The target is an autophagy-related protein.

Target sequence: MAKSSFKLEHPLERRQAEAARIREKYPDRIPVIVEKAERSDIPDIDKKKYLVPADLTVGQFVYVVRKRIKLSAEKAIFIFVKNILPPTAAMMSAIYEENKDEDGFLYMTYSGENTFGLL

Starting nanobody, numbered sequentially along the chain: QVQLQESGGGLVQPGGSLRLSCAASGFTFDWVDMSWVRQAPGEGREWVSRIDDDGSGTYYADSVKGRFTIARDNVKNTLYLLMDSLKSDDTAVYYCARVKLLSTSGYEYDYWGQGTQVTVSS

Folding the sequences together gives this model.
Amino acid sequence: MAKSSFKLEHPLERRQAEAARIREKYPDRIPVIVEKAERSDIPDIDKKKYLVPADLTVGQFVYVVRKRIKLSAEKAIFIFVKNILPPTAAMMSAIYEENKDEDGFLYMTYSGENTFGLL
Amino acid sequence: QVQLQESGGGLVQPGGSLRLSCAASGFTFDWVDMSWVRQAPGEGREWVSRIDDDGSGTYYADSVKGRFTIARDNVKNTLYLLMDSLKSDDTAVYYCARVKLLSTSGYEYDYWGQGTQVTVSS
Repeated sequence: MAKSSFKLEHPLERRQAEAARIREKYPDRIPVIVEKAERSDIPDIDKKKYLVPADLTVGQFVYVVRKRIKLSAEKAIFIFVKNILPPTAAMMSAIYEENKDEDGFLYMTYSGENTFGLL
Repeated sequence: QVQLQESGGGLVQPGGSLRLSCAASGFTFDWVDMSWVRQAPGEGREWVSRIDDDGSGTYYADSVKGRFTIARDNVKNTLYLLMDSLKSDDTAVYYCARVKLLSTSGYEYDYWGQGTQVTVSS
């Protein structure tokens, strides 16, 4: 798996405690870490931590990420979970329950190319 | 309940300095971006500065760039605005504002403080 800078900067115990704290405070939200794929030329995101409504779809969240990085409409963005593109119609809650990390965060990686796994 | 309480405003001469503080409570401060927004008499609200939830990114309106510094202390749940080289045009009520948790623009606010008056006058 590609290394997460959030995981490198924060010990597991701290990440676990933070995810548990935020899930208790906001039980209807999903804590998500969004990071750029290491080799992608797509713009950096200005915010990596998100509290996402459980009933938001993946496609709706992709739209949020596009706006945060100010990606022009003609440019593609791909958002991966565990190196796989999730269906855009899937609920973020379903993605979270299947893919959450041991620390309780959902990790997503974005790229301008559908070539994840080479990163 | 979410509470934002500004302090540190006052009367200063042109060229002077002030440090504004905003005490935050009732929410997870380190999960949200924060902004300072000001309102001069008879005018609309003007965005001044924004800081990312972890403090890694800071952003300024052109009118204050190089003179103002935004900072946050996520241990004390406090937002700061250090204002240097103050001008009469900086006279305004300064508000601490919480950015909405899932803002697409990064400039939509869901909670505001009461404001603190800054007056720059000779």

All structures and outcomes here are computed rather than measured, so read every effect on binding as a prediction.

The first mutant, R50G/L101N, is inferior by the score to the starting design, which remains the reference. It removes a positive charge from the binder's CDR2 and makes a hydrophobic CDR3 residue polar. Neither design is placed reliably on the target, so contacts cannot explain the result.

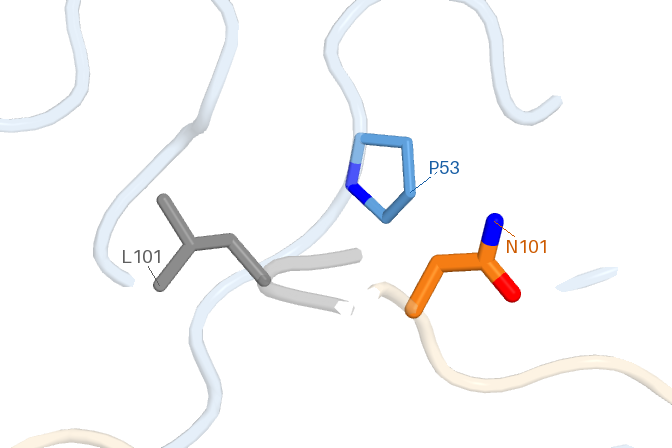
L101N near target Pro53, with the old binder laid onto the new pose, the old side chain gray, the new one orange and target residues blue. The close-ups each come from a single predicted structure, whose polar contacts are dashed; the text goes by what most predictions agree on, which may be fewer bonds.

S103P is also predicted to impair binding. Proline restricts the CDR3 backbone and removes an amide hydrogen, but with the binding geometry unsettled, we cannot tell whether either matters.

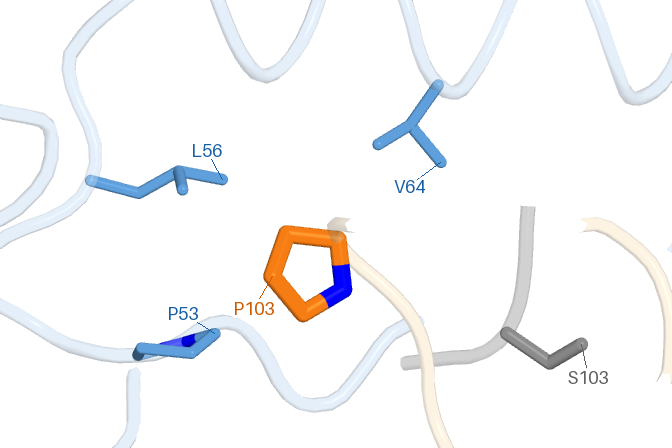
S103P near target Pro53, Leu56 and Val64, with the old binder laid onto the new pose.

D30W/T104S is expected to be a weaker binder than the reference. CDR1 trades an acid for a bulky ring, and CDR3 loses a methyl group. Again there are no trustworthy contacts, and the two effects cannot be separated.

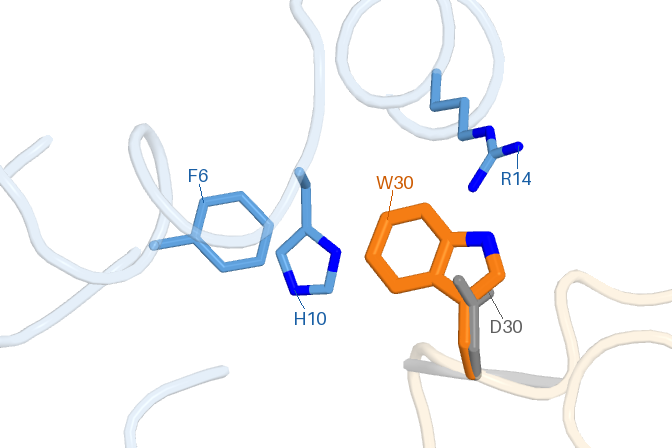
D30W near target Phe6, His10 and Arg14, with the old binder superposed on the new pose.

W31F is inferior by the score. This CDR1 side chain stays aromatic but shrinks and loses its hydrogen-bond donor. Both complexes are too uncertain to show why it fares worse.

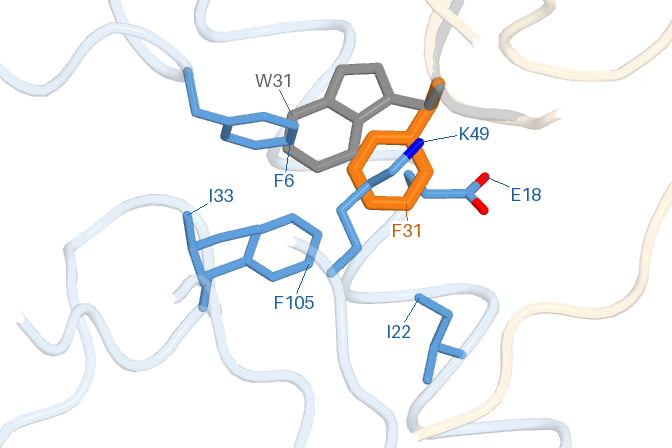
W31F near target Glu18, Ile22, Lys49 and Phe105, with the old binder overlaid on the new pose.

D52N is predicted to improve binding greatly and becomes the reference. The nanobody now takes a credible position, with Asn52 in CDR2 hydrogen-bonding to the backbone of target Asp46. A likely explanation is that the amide can donate a hydrogen bond, which aspartate cannot, while avoiding repulsion from the target's acid.

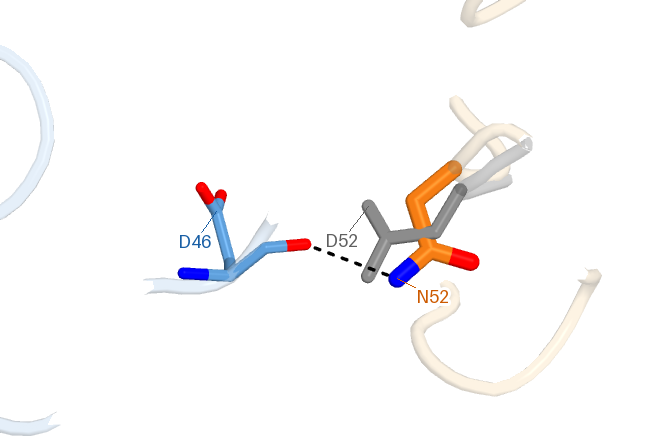
D52N beside target Asp46.

G57A is superior by the score and is carried forward. Gly57 in CDR2 has no lasting contact with the target, and alanine only grazes target Asp46. So little contact hardly explains the gain, though alanine may help by making the loop less flexible.

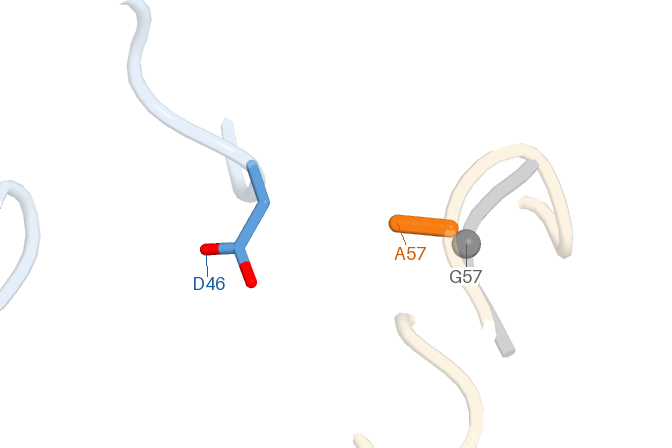
G57A beside target Asp46.

D33N is expected to be a much weaker binder and is set aside. In the reference, Asp33 in CDR1 forms a salt bridge with target Arg68. With asparagine, the nanobody has no dependable placement. The two side chains are similar in size, which suggests that the charge is what matters.

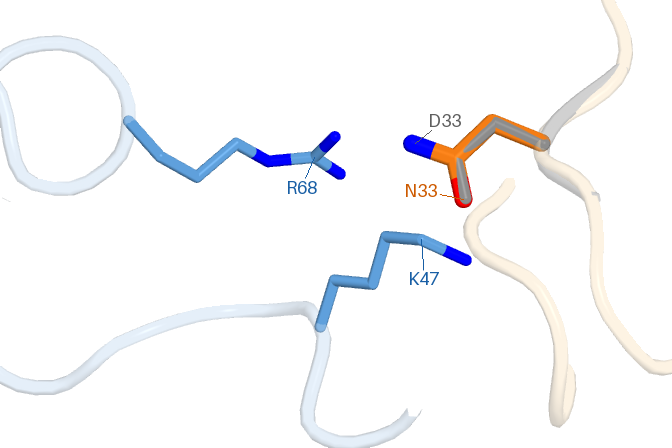
D33N near target Lys47 and Arg68, with the mutant laid onto the reference pose.

W31M is predicted to impair binding severely, so tryptophan stays. The binder's Trp31 lies against target Glu18, Ile22, Pro31, Lys49, Tyr50, Leu51 and Phe105, hydrogen-bonding to Glu18 through its side chain and to target Lys47 through its backbone. Methionine leaves the complex uncertain, probably because a flexible chain can neither fill this pocket like a broad ring nor donate the bond to Glu18.

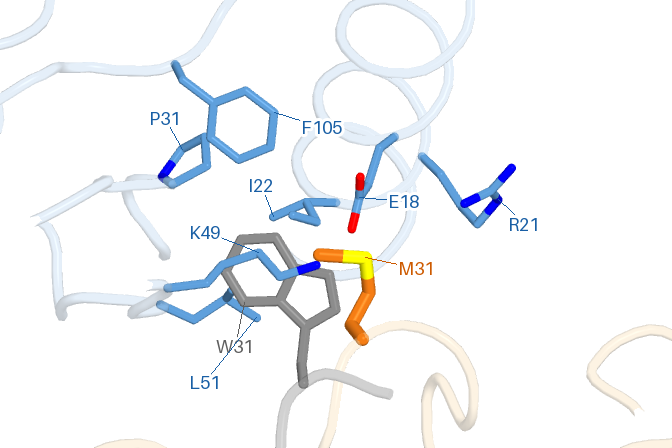
W31M among target Glu18, Ile22, Pro31, Lys49, Leu51 and Phe105.

T28F/L101E is expected to be a stronger binder and becomes the reference. In CDR1, Thr28 touches only target Ile22, whereas Phe28 also reaches Arg21, Lys25 and Tyr26. In CDR3, Leu101 merely brushes the target, whereas Glu101 forms a salt bridge with target Lys47, rests against Tyr50 and Leu51, and hydrogen-bonds to the Leu51 backbone.

Elsewhere, binder Leu102 gains contact with target Leu56, binder Asp33 comes close to the like-charged target Asp46, and binder Asp30 and Asp53 lose salt bridges to target Arg21 and Lys47, respectively. Both changes look useful, but neither can be credited alone.

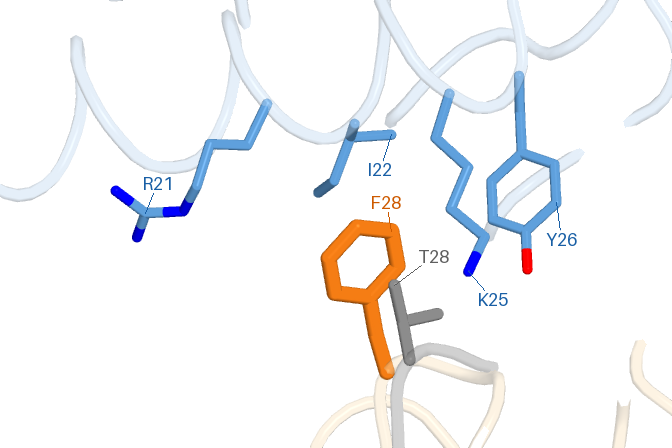
T28F against target Arg21, Ile22, Lys25 and Tyr26.

W31Y is about level by the score, and the reference keeps Trp31. Tyrosine preserves the hydrogen bonds to target Glu18 and Lys47 and most of the packing, though it no longer reaches target Pro31 or Phe105. Taken with methionine, and with phenylalanine in the less certain starting background, this suggests that the pocket prefers an aromatic ring bearing a hydrogen-bond donor.

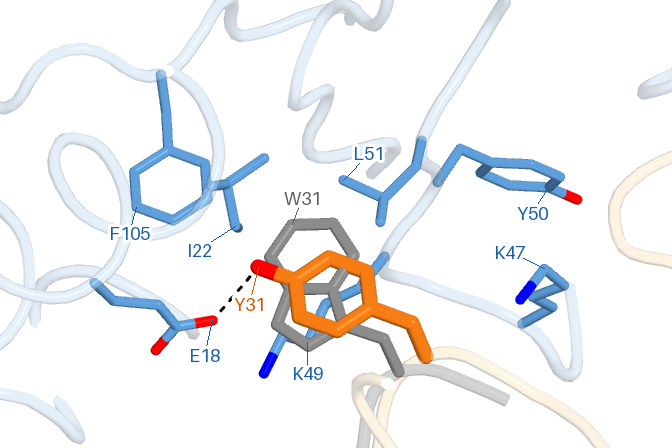
W31Y among target Glu18, Ile22, Lys49, Tyr50 and Leu51.

N52R/E101W is far inferior by the score and is dropped. Binder Arg52 retains the bond to the backbone of target Asp46. Binder Trp101 lies against target Tyr26, Arg29 and Leu51, but gives up glutamate's salt bridge to Lys47 and its bond to the Leu51 backbone. Binder Tyr59 also loses its hydrogen bond to Asp46. The new packing apparently fails to repay these polar losses, although either change could contribute.

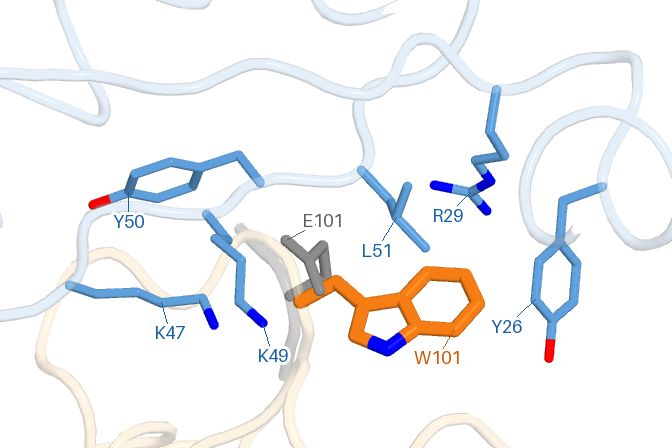
E101W near target Tyr26, Arg29, Lys47 and Leu51.

G26E leaves predicted binding essentially unchanged and is not adopted. Gly26 in CDR1 hydrogen-bonds through its backbone to target Lys25, and glutamate makes a salt bridge to that lysine instead. One polar contact seems simply to replace another.

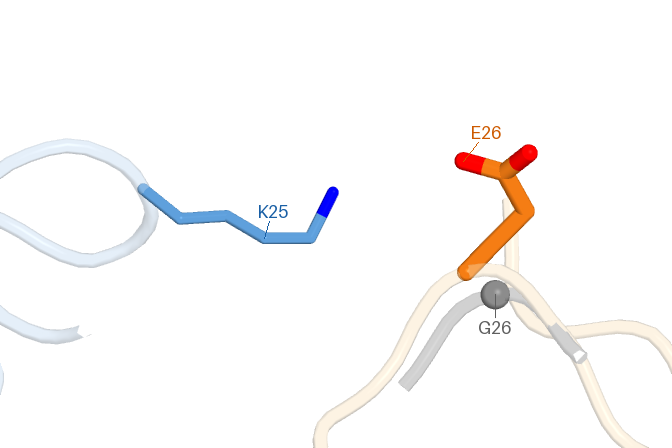
G26E beside target Lys25.

N52R alone is predicted to impair binding, so Asn52 stays. Arginine keeps the contacts with target Asp46 but brings a positive charge near target Lys48, and binder Asp30 loses a salt bridge to target Lys49. With both an acid and a base nearby, this site may suit a neutral residue better than either charge. The drop is smaller than for N52R/E101W, implying that E101W adds a cost of its own in that pair.

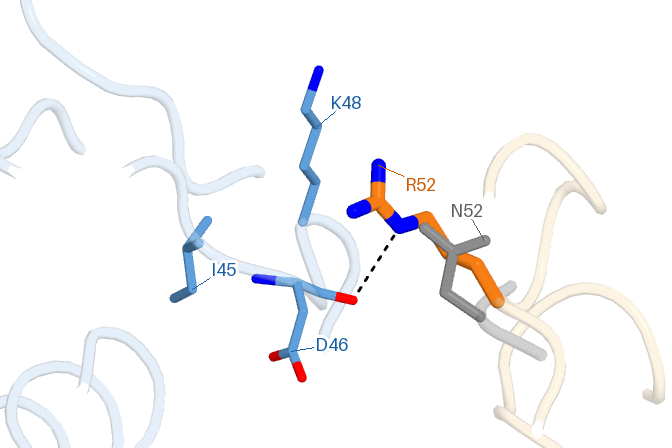
N52R near target Ile45, Asp46 and Lys48.

D33Y is expected to be a far weaker binder than the reference. Tyrosine touches target Asp46 and Lys47 and hydrogen-bonds to their backbones, but the salt bridge to target Arg68 disappears. So do the bond from binder Asn52 to Asp46 and the bridge from binder Asp30 to target Lys49. The ring probably unsettles its neighbors as well as removing a useful charge.

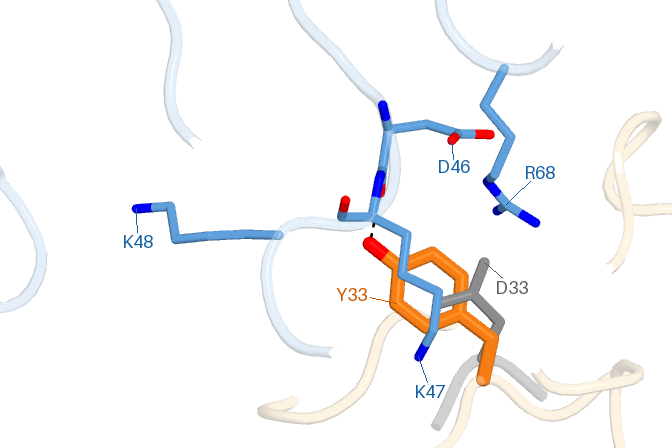
D33Y near target Asp46, Lys47, Lys48 and Arg68.

A57V is comparable by the score, and alanine is retained. Valine makes fuller contact with target Asp46, but a little more hydrocarbon against a charged loop residue seems to offer no net benefit.

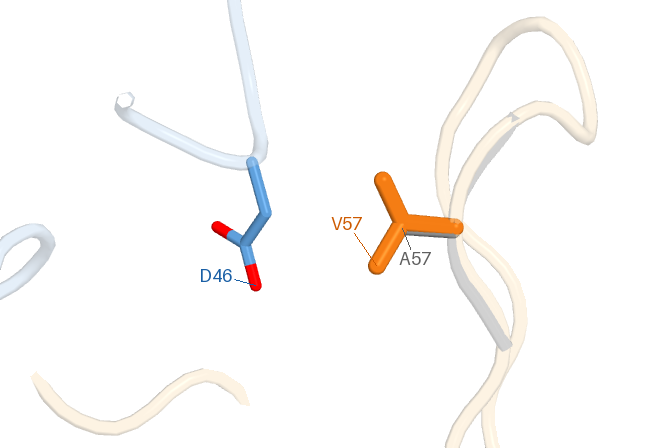
A57V beside target Asp46.

D33G/T104R is inferior by the score, leaving the reference in place. Binder Gly33 makes no persistent contact, so the bridge to target Arg68 is gone. In CDR3, Arg104 keeps threonine's contacts with target Tyr63 and Lys67 but loses Val64, while the binder backbone at 103 and 104 gains hydrogen bonds to Arg68. These bonds may cushion the loss of Asp33, but neither change is tested alone.

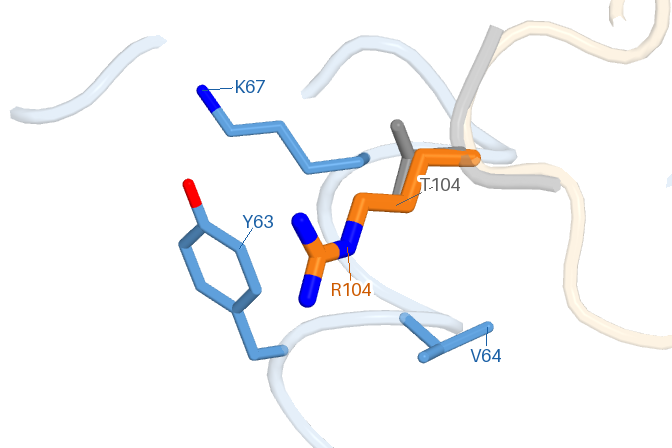
T104R near target Tyr63, Val64 and Lys67.

D30P/D33N is predicted to impair binding sharply and is not kept. Binder Asp30, though close to the like-charged target Glu18, holds target Lys49 by a salt bridge and a backbone hydrogen bond, whereas proline scarcely reaches it. Binder Asn33 rests against target Lys47 with no bridge to Arg68, and binder Asn52 and Tyr59 lose their bonds to target Asp46. Since D33N alone is very costly in an earlier reference, proline's share is unclear.

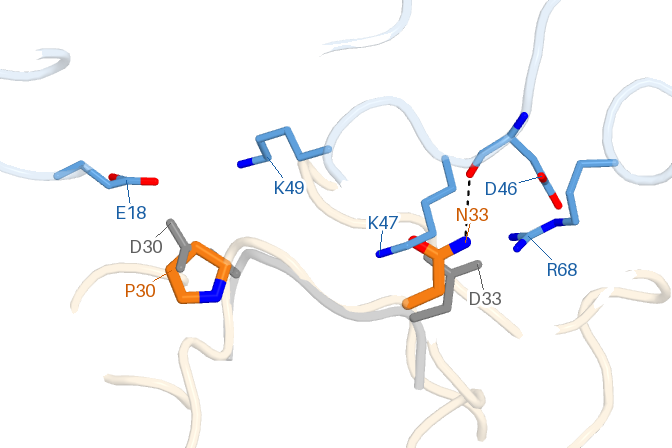
D30P and D33N near target Glu18, Asp46, Lys47, Lys49 and Arg68.

F28T/L102R is far inferior by the score, and the reference stands. The mutant removes the Phe28 ring that covers target Arg21, Ile22, Lys25 and Tyr26, and puts a charge where binder Leu102 meets the nonpolar target residues Pro53 and Leu56. No reliable complex emerges, plausibly because two packing sites are disturbed at once.

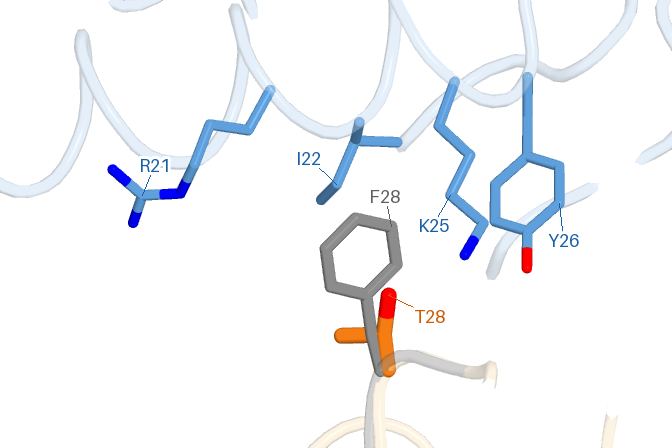
F28T near target Arg21, Ile22, Lys25 and Tyr26, with the mutant laid onto the reference pose.

The best design of the series carries T28F/D52N/G57A/L101E. It is expected to be a much stronger binder than the starting nanobody, and its modeled interface is moderately confident.

Its sequence is: QVQLQESGGGLVQPGGSLRLSCAASGFFFDWVDMSWVRQAPGEGREWVSRINDDGSATYYADSVKGRFTIARDNVKNTLYLLMDSLKSDDTAVYYCARVKELSTSGYEYDYWGQGTQVTVSS

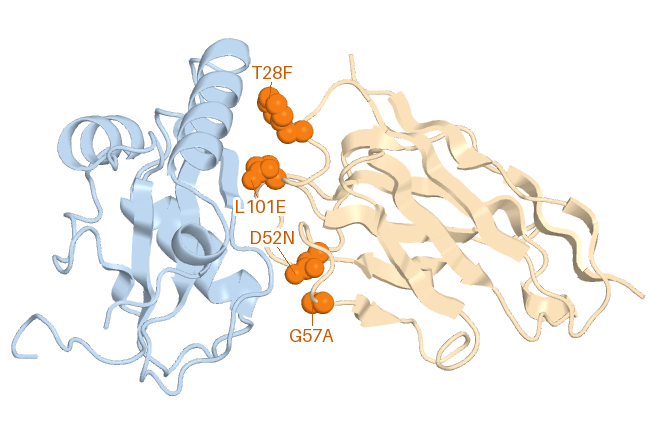
The whole final complex, with the target pale blue, the binder pale orange and side chains that differ from the start as orange spheres.

Against this target, the predictions favor a binder anchored by positions 31, 33 and 52. Position 31 calls for an aromatic hydrogen-bond donor, tryptophan or tyrosine, in the pocket by target Glu18, Ile22 and Leu51. Position 33 does best as aspartate, paired with target Arg68, and position 52 as neutral asparagine, bonded to the backbone of target Asp46. The same acid-to-amide change thus has opposite effects at 33 and 52, so judge a charge by what surrounds it.

Around this core, the predictions favor Phe28 against the target helix bearing Ile22, together with Glu101 beside target Lys47 and Leu51, and alanine or valine at binder position 57. In the model, binder Arg50 and Tyr59 also engage target Asp46, binder Asp30 holds Lys49, binder Leu102 covers Pro53 and Leu56, and binder Thr104 meets the helix bearing Tyr63, though no single change tests these roles. The results argue against removing the acid at 33, losing the ring or its donor at 31, placing aspartate or arginine at 52, and trading the polar contacts of Glu101 for bulk.